Scientist: The target is a response regulator receiver protein from Rubinisphaera, possibly just one domain of it, and the binder is a 118-residue nanobody.

Target sequence: MARILIVDDEPIYRRCLEHALSRHGYEVDLADAPASAVESVLRSNPDLMICDWCLGAGVTGLDVRNALADVSLKSIAITGMTDLSLLEQASDAFDSLLFKPFTIEQLLKLVDSMLAEGSNKIADNVIVESTGTTE

Starting nanobody: QVQLVESGGGLVQAGGSLRLSCAASRSSGILLYMGWYRQAPGKQRELVADIAAVGLIYYADSVKGRFTIARDNAKNTAYLQMNSLKPEDTAVYYCNADFYGSGSYELWGQGTQVTVSS

Predicted structure:
């Protein structure tokens, strides 16, 4: 069962995203700021992070990504911004962007796609889990 | 003290329409979700549709394109418009609401019978 970290400073949005993902079979952890996001990653080692770009008080998803610079973690930024230079920052910092407004189906499709990225690539006769040490 | 008041069920012929409503009585927390589950005789209860305070909507595959959920946040009320009804939609429909405040809690309505005759 995949584990997803949601980073969003708005308590209502954070809980709504948690509800949507949980009923579709994901385990969900919540954070509201860069420090709590780092703490959550260290505690639970999530498979995917979904982070709202605007986290209030001048804090952005870039601050979260920079705090996790040494961690290999698939990531989605949620954004409603239209400034092209800011969009380039988000696109450079995160693996994917999800633009507001979006539907539950768009969210779930993107999440499924990102969690599946390695699976077709590992189409050899030996499944895999014993191989974390080899290449 | 918070109660869910449900209305709108009944008997309708296949192809017909019904509109369910569910209102949360005033007083506590922020209403995160409102929606409906249904339970047919001998079956497990299933989620039909819900709508979040922030506008995120879910529909079960069996009702997509036929049912529409909407929400009036000022009245803490949700509506389920049920069109093109089929006999397999026959069930007791339970309003469900999830609240956020000093703690999270969930409420259920008493249920509303919907019967679709062929």

Where does the nanobody sit?

Colleague: Mainly against the target helix carrying Ile12, Cys16, His19 and Arg23, and on a nearby patch around Phe102 and Ile104. Numbering is sequential along each chain, with no antibody scheme. All structures and binding effects here are predictions from computer models of the interface, not measurements.

Scientist: The starting design is our baseline. Its Leu56, in CDR2, rests against the target's Phe102 and Ile104. What does Leu56Ile do?

Colleague: It is predicted to impair binding, and no reliable pose emerges. Isoleucine is just as hydrophobic but branches nearer the backbone, so shape probably matters here.

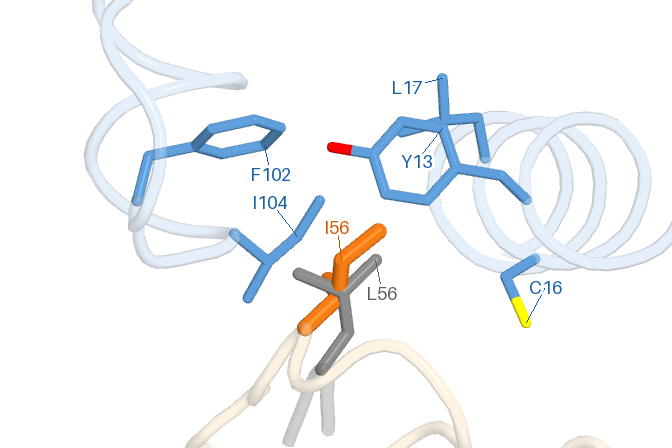
Leu56Ile near target Tyr13, Cys16, Leu17, Phe102 and Ile104, with the old side chain gray, the new one orange and target residues blue. Throughout, dashed lines are the polar contacts of just the one model drawn; only those that persist from model to model count as bonds in the text.

Scientist: What about Tyr33Asn with Tyr58Phe? In CDR1, Tyr33 contacts target Cys16 and His19 and hydrogen-bonds to the Cys16 backbone. In CDR2, Tyr58 lies against target Arg23 and His24.

Colleague: The pair is predicted to destabilize the complex. The placement is uncertain, and either the lost ring at 33 or the lost hydroxyl at 58 could be responsible.

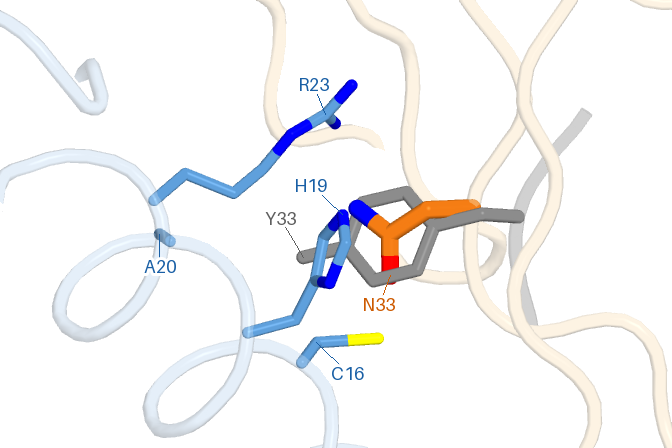
Tyr33Asn with target Cys16, His19, Ala20 and Arg23.

Scientist: And Tyr58Asn alone, replacing that ring beside Arg23 and His24?

Colleague: This variant is predicted to impair binding, with no dependable pose. A short amide presumably cannot replace the broad face that tyrosine offers to arginine and histidine.

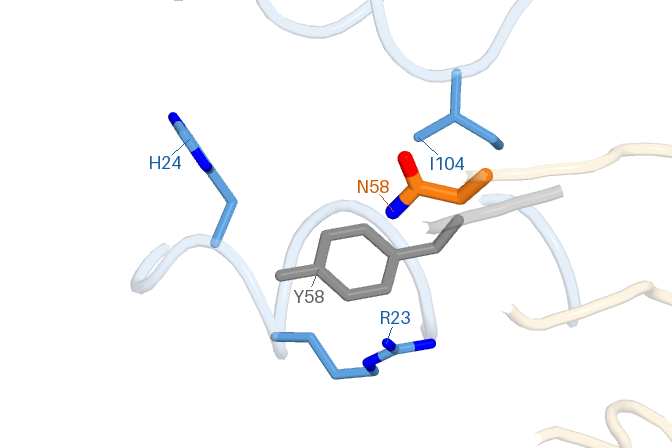
Tyr58Asn with target Arg23, His24 and Ile104.

Scientist: The binder's Asp50, in CDR2, forms a salt bridge with target Arg23. How does Asp50Val fare?

Colleague: Valine is predicted to destabilize the complex. Its contacts are unresolved, but it cannot form a salt bridge, which likely leaves the arginine short of a partner. The baseline stays.

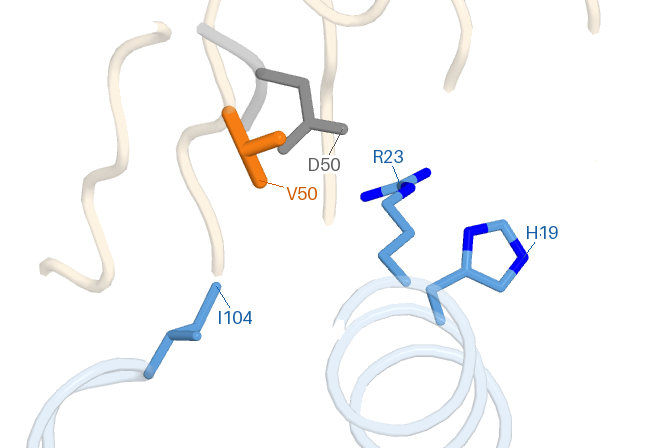
Asp50Val with target His19, Arg23 and Ile104.

Scientist: Ala52, also in CDR2, touches target Cys16. What happens with Ala52Thr?

Colleague: It is predicted to improve binding and becomes the baseline. Threonine keeps the Cys16 contact, while the binder's Tyr33 loses both its packing and its hydrogen bond there. Those changes don't explain the gain, though later models of threonine also show it against target His19, so it may fill the space better.

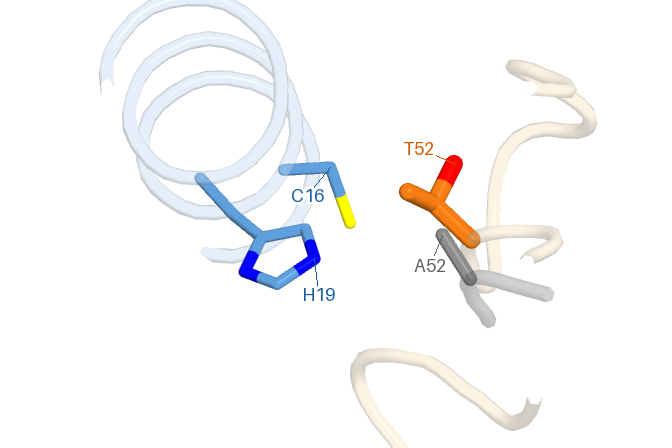
Ala52Thr with target Cys16 and His19.

Scientist: Suppose we combine Ile30Leu and Asp50Ala. Ile30, in CDR1, meets target Ile12, and Asp50 now hydrogen-bonds to target His19 as well as pairing with Arg23.

Colleague: Together they are predicted to impair binding severely, and the model finds no convincing pose. Losing the carboxylate is a plausible cause, given the valine result, but Ile30Leu may contribute.

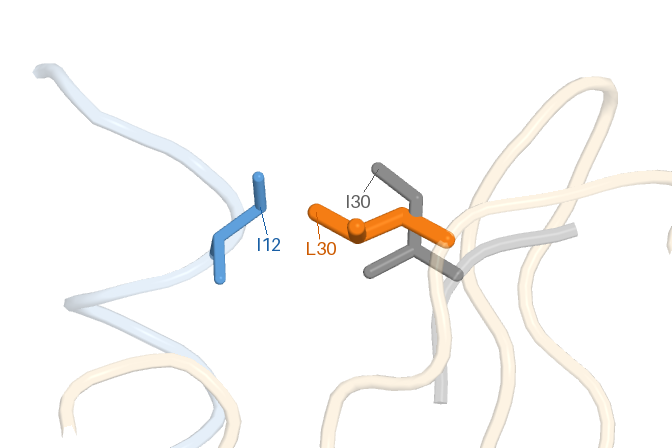
Ile30Leu with target Ile12.

Scientist: The binder's Ala53, in CDR2, only grazes target Ile12 and Cys16. What of Ala53Ile?

Colleague: The mutation is predicted to destabilize the complex, so Ala53 stays. There is no trustworthy pose to inspect, but a side chain branching so close to the backbone may sit awkwardly in this loop.

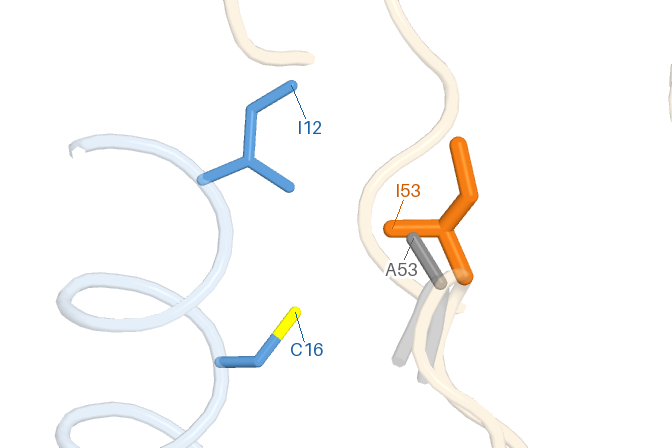
Ala53Ile with target Ile12 and Cys16.

Scientist: How about Val54Ile with Tyr100Leu? Val54, in CDR2, sits against target Tyr13 and Cys16, and Tyr100, in CDR3, against Ile12 and Arg15.

Colleague: This variant is predicted to stabilize the complex, and both mutations enter the baseline. Ile54 keeps its neighbours and also reaches target Leu17. Leu100 only brushes Pro11, Ile12 and Arg15, and the binder's Leu32 loses a contact with Ile12. The added hydrophobic packing may help, but this variant cannot separate the two mutations.

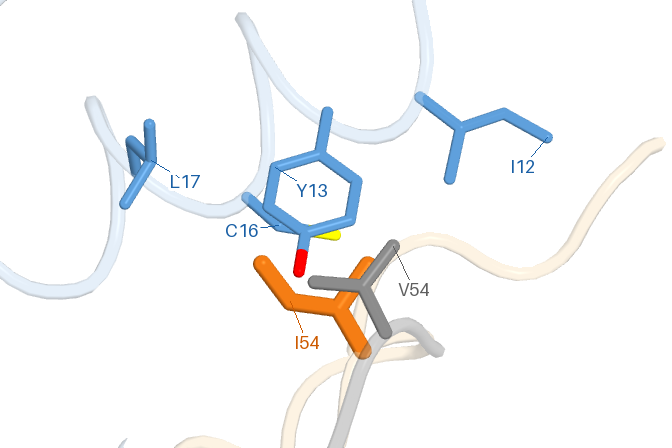
Val54Ile with target Ile12, Tyr13, Cys16 and Leu17.

Scientist: Then take Ile54Val, keeping Leu100. Ile54 currently touches Tyr13, Cys16 and Leu17.

Colleague: The reversal is predicted to impair binding, so we keep isoleucine. Valine still meets Tyr13 and Cys16 but falls short of Leu17. This isolates position 54 and suggests that the extra carbon helps fill a hydrophobic patch.

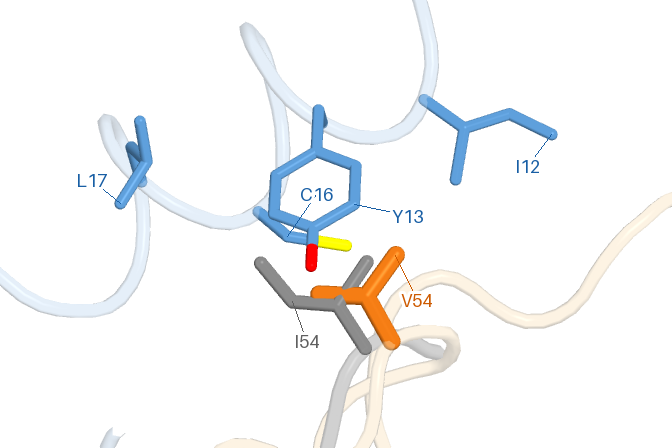
Ile54Val with target Ile12, Tyr13, Cys16 and Leu17.

Scientist: The binder's Thr52 lies against target Cys16 and His19. What does Thr52Glu do?

Colleague: It is predicted to destabilize the complex greatly. Glutamate retains only Cys16. The binder's Asp50 loses its bonds to His19 and Arg23, and framework Leu47 loses Arg23 too. New contacts, from Tyr33 and Asn96 to target Arg23 and from Ile54 to target Ile12, apparently don't compensate. A long, charged side chain so near Asp50 probably disrupts that polar network.

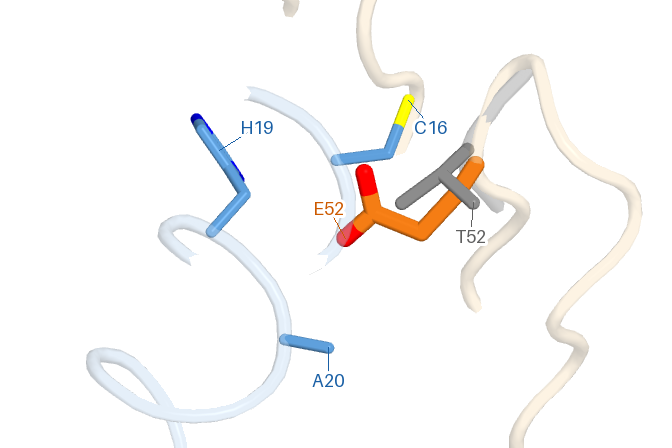
Thr52Glu with target Cys16, His19 and Ala20.

Scientist: Consider Ala53Asn with Leu56Arg. Ala53 still skims Ile12 and Cys16, while Leu56 now nestles among target Ala20, Phe102, Thr103 and Ile104.

Colleague: That combination is predicted to impair binding sharply, and it yields no reliable pose. Putting a charge into Leu56's largely hydrophobic surroundings could be costly, but the asparagine's share is unknown.

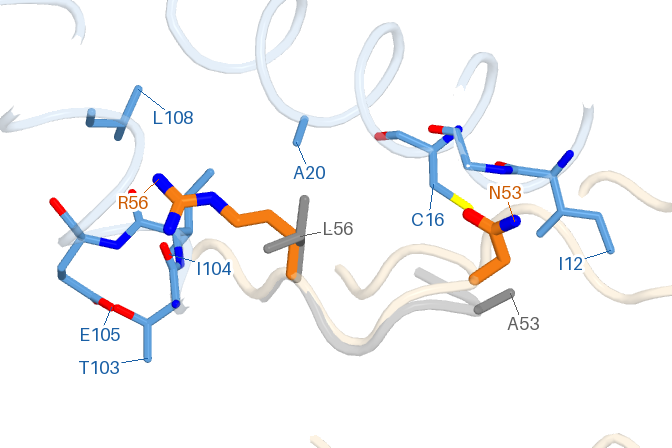
Leu56Arg and Ala53Asn, laid onto the earlier design's pose, with target Ile12, Tyr13, Cys16, Ala20, Thr103, Ile104, Glu105 and Leu108.

Scientist: And Ala53Phe by itself, from that same light contact with Ile12 and Cys16?

Colleague: Phenylalanine is predicted to improve binding greatly, giving a new baseline. The ring settles against target Ile12. Elsewhere the binder's Leu32 gains Cys16, and Leu56 picks up Leu17 as Ile54 lets go of it. Since isoleucine was unfavorable at 53 on an earlier baseline, hydrophobicity alone seems insufficient. A flat ring may cover Ile12 without crowding the backbone.

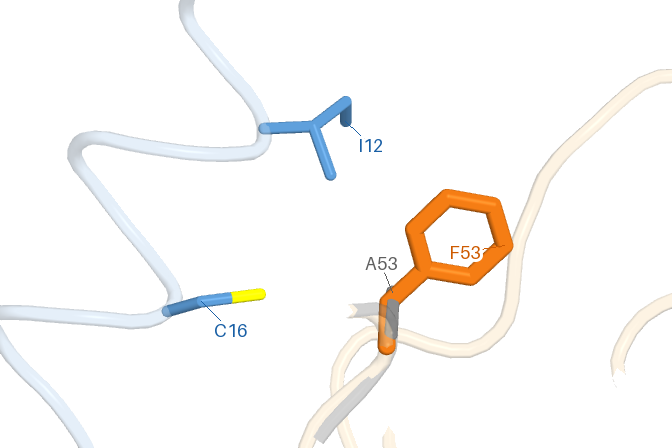
Ala53Phe with target Ile12 and Cys16.

Scientist: What about Thr52Ser with Ile54Val? Thr52 contacts target Cys16 and His19, and Ile54 contacts Tyr13 and Cys16.

Colleague: These are predicted to destabilize the complex substantially. Val54 keeps both neighbours, but Ser52 keeps only Cys16. The binder's Asp50 loses His19, and Tyr58 loses Arg23. Tyr33 regains its packing and hydrogen bond at Cys16, and the binder's Ile57 forms a backbone hydrogen bond with target Ile104, seemingly without making up the difference. Each mutation removes a carbon, so looser packing is plausible, though neither can be singled out.

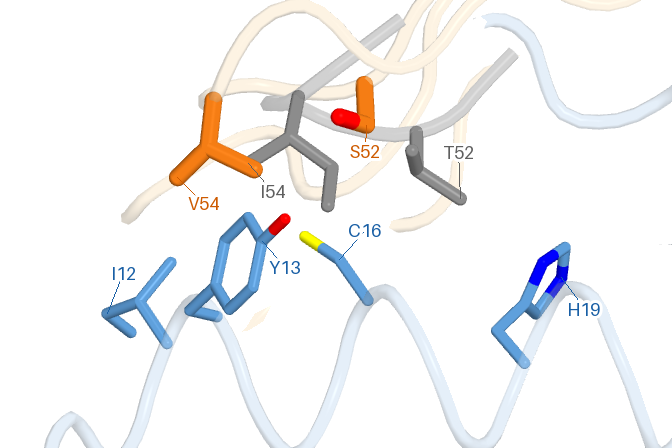
Ile54Val and Thr52Ser with target Ile12, Tyr13, Cys16 and His19.

Scientist: What if Thr52Ala is the only mutation, at that spot against Cys16 and His19?

Colleague: It is predicted to impair binding severely, leaving the pose in doubt. Alanine is probably too small to span both target residues, which fits the earlier preference for threonine.

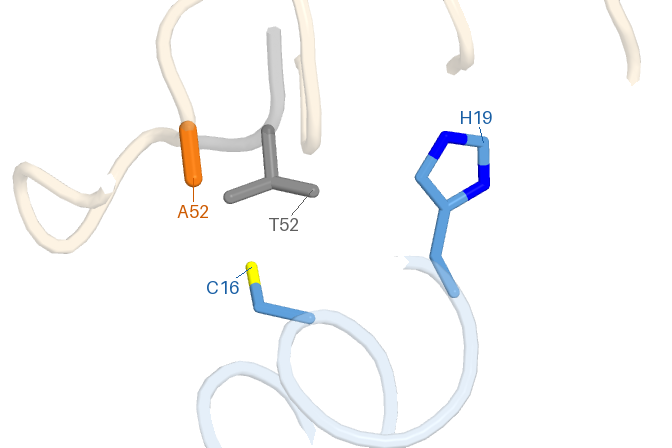
Thr52Ala with target Cys16 and His19.

Scientist: And Thr52Ala together with Ile54Val, changing the side chains that meet Cys16, His19 and Tyr13?

Colleague: The pair is predicted to destabilize the complex greatly, again without a dependable pose. Thr52Ala has a large effect alone, so this says little about what valine adds. The baseline is unchanged.

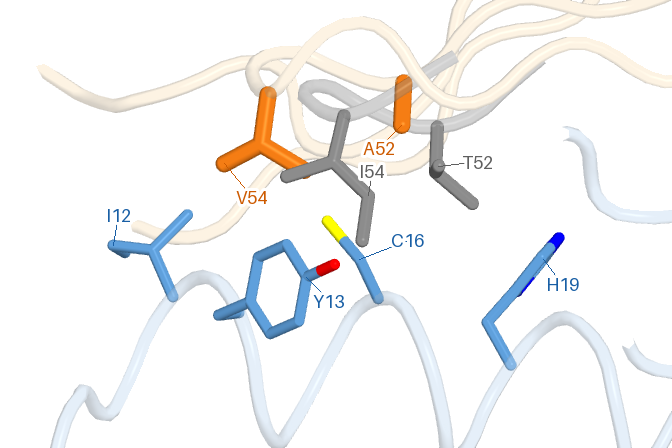
Ile54Val and Thr52Ala with target Ile12, Tyr13, Cys16 and His19.

Scientist: Which design is best overall?

Colleague: The one carrying Ala52Thr, Ala53Phe, Val54Ile and Tyr100Leu. It is predicted to bind far better than the start, and its modelled interface is confident.

Its sequence is: QVQLVESGGGLVQAGGSLRLSCAASRSSGILLYMGWYRQAPGKQRELVADITFIGLIYYADSVKGRFTIARDNAKNTAYLQMNSLKPEDTAVYYCNADFLGSGSYELWGQGTQVTVSS

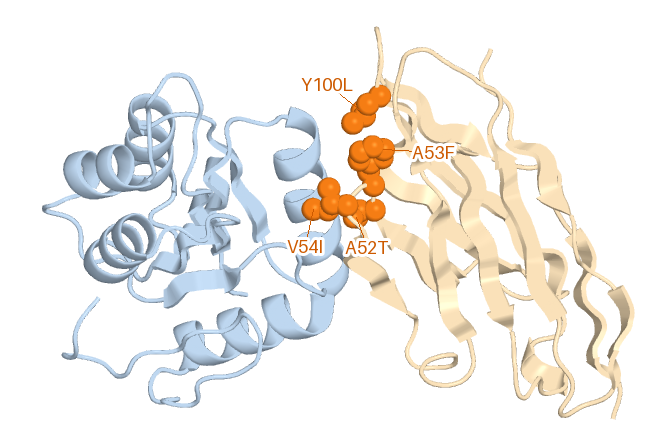
The whole final complex, with the target pale blue, the binder pale orange and side chains that differ from the start as orange spheres.

Scientist: So what does this target want from a binder?

Colleague: The predictions favor a closely fitted CDR2. On the hydrophobic side, that means an aromatic ring at 53 against target Ile12, isoleucine at 54 against Tyr13 and Cys16, and leucine at 56 among Leu17, Ala20, Phe102 and Ile104. At 52 they favor threonine, compact yet large enough to meet both Cys16 and His19.

On the polar side, they favor aspartate at 50 for target His19 and Arg23, and tyrosine at 58 against Arg23 and His24. The binder's framework Tyr37 and Leu47 also engage Arg23, while Ile30, Leu32 and Tyr33 line the helix. None of those five is tested alone, and Leu100 has no established benefit.

The predictions argue against removing the charge at 50, alanine or glutamate at 52, isoleucine at 53 or 56, valine at 54 and asparagine at 58. Serine at 52 and arginine at 56 look risky too, though each appears only alongside another mutation.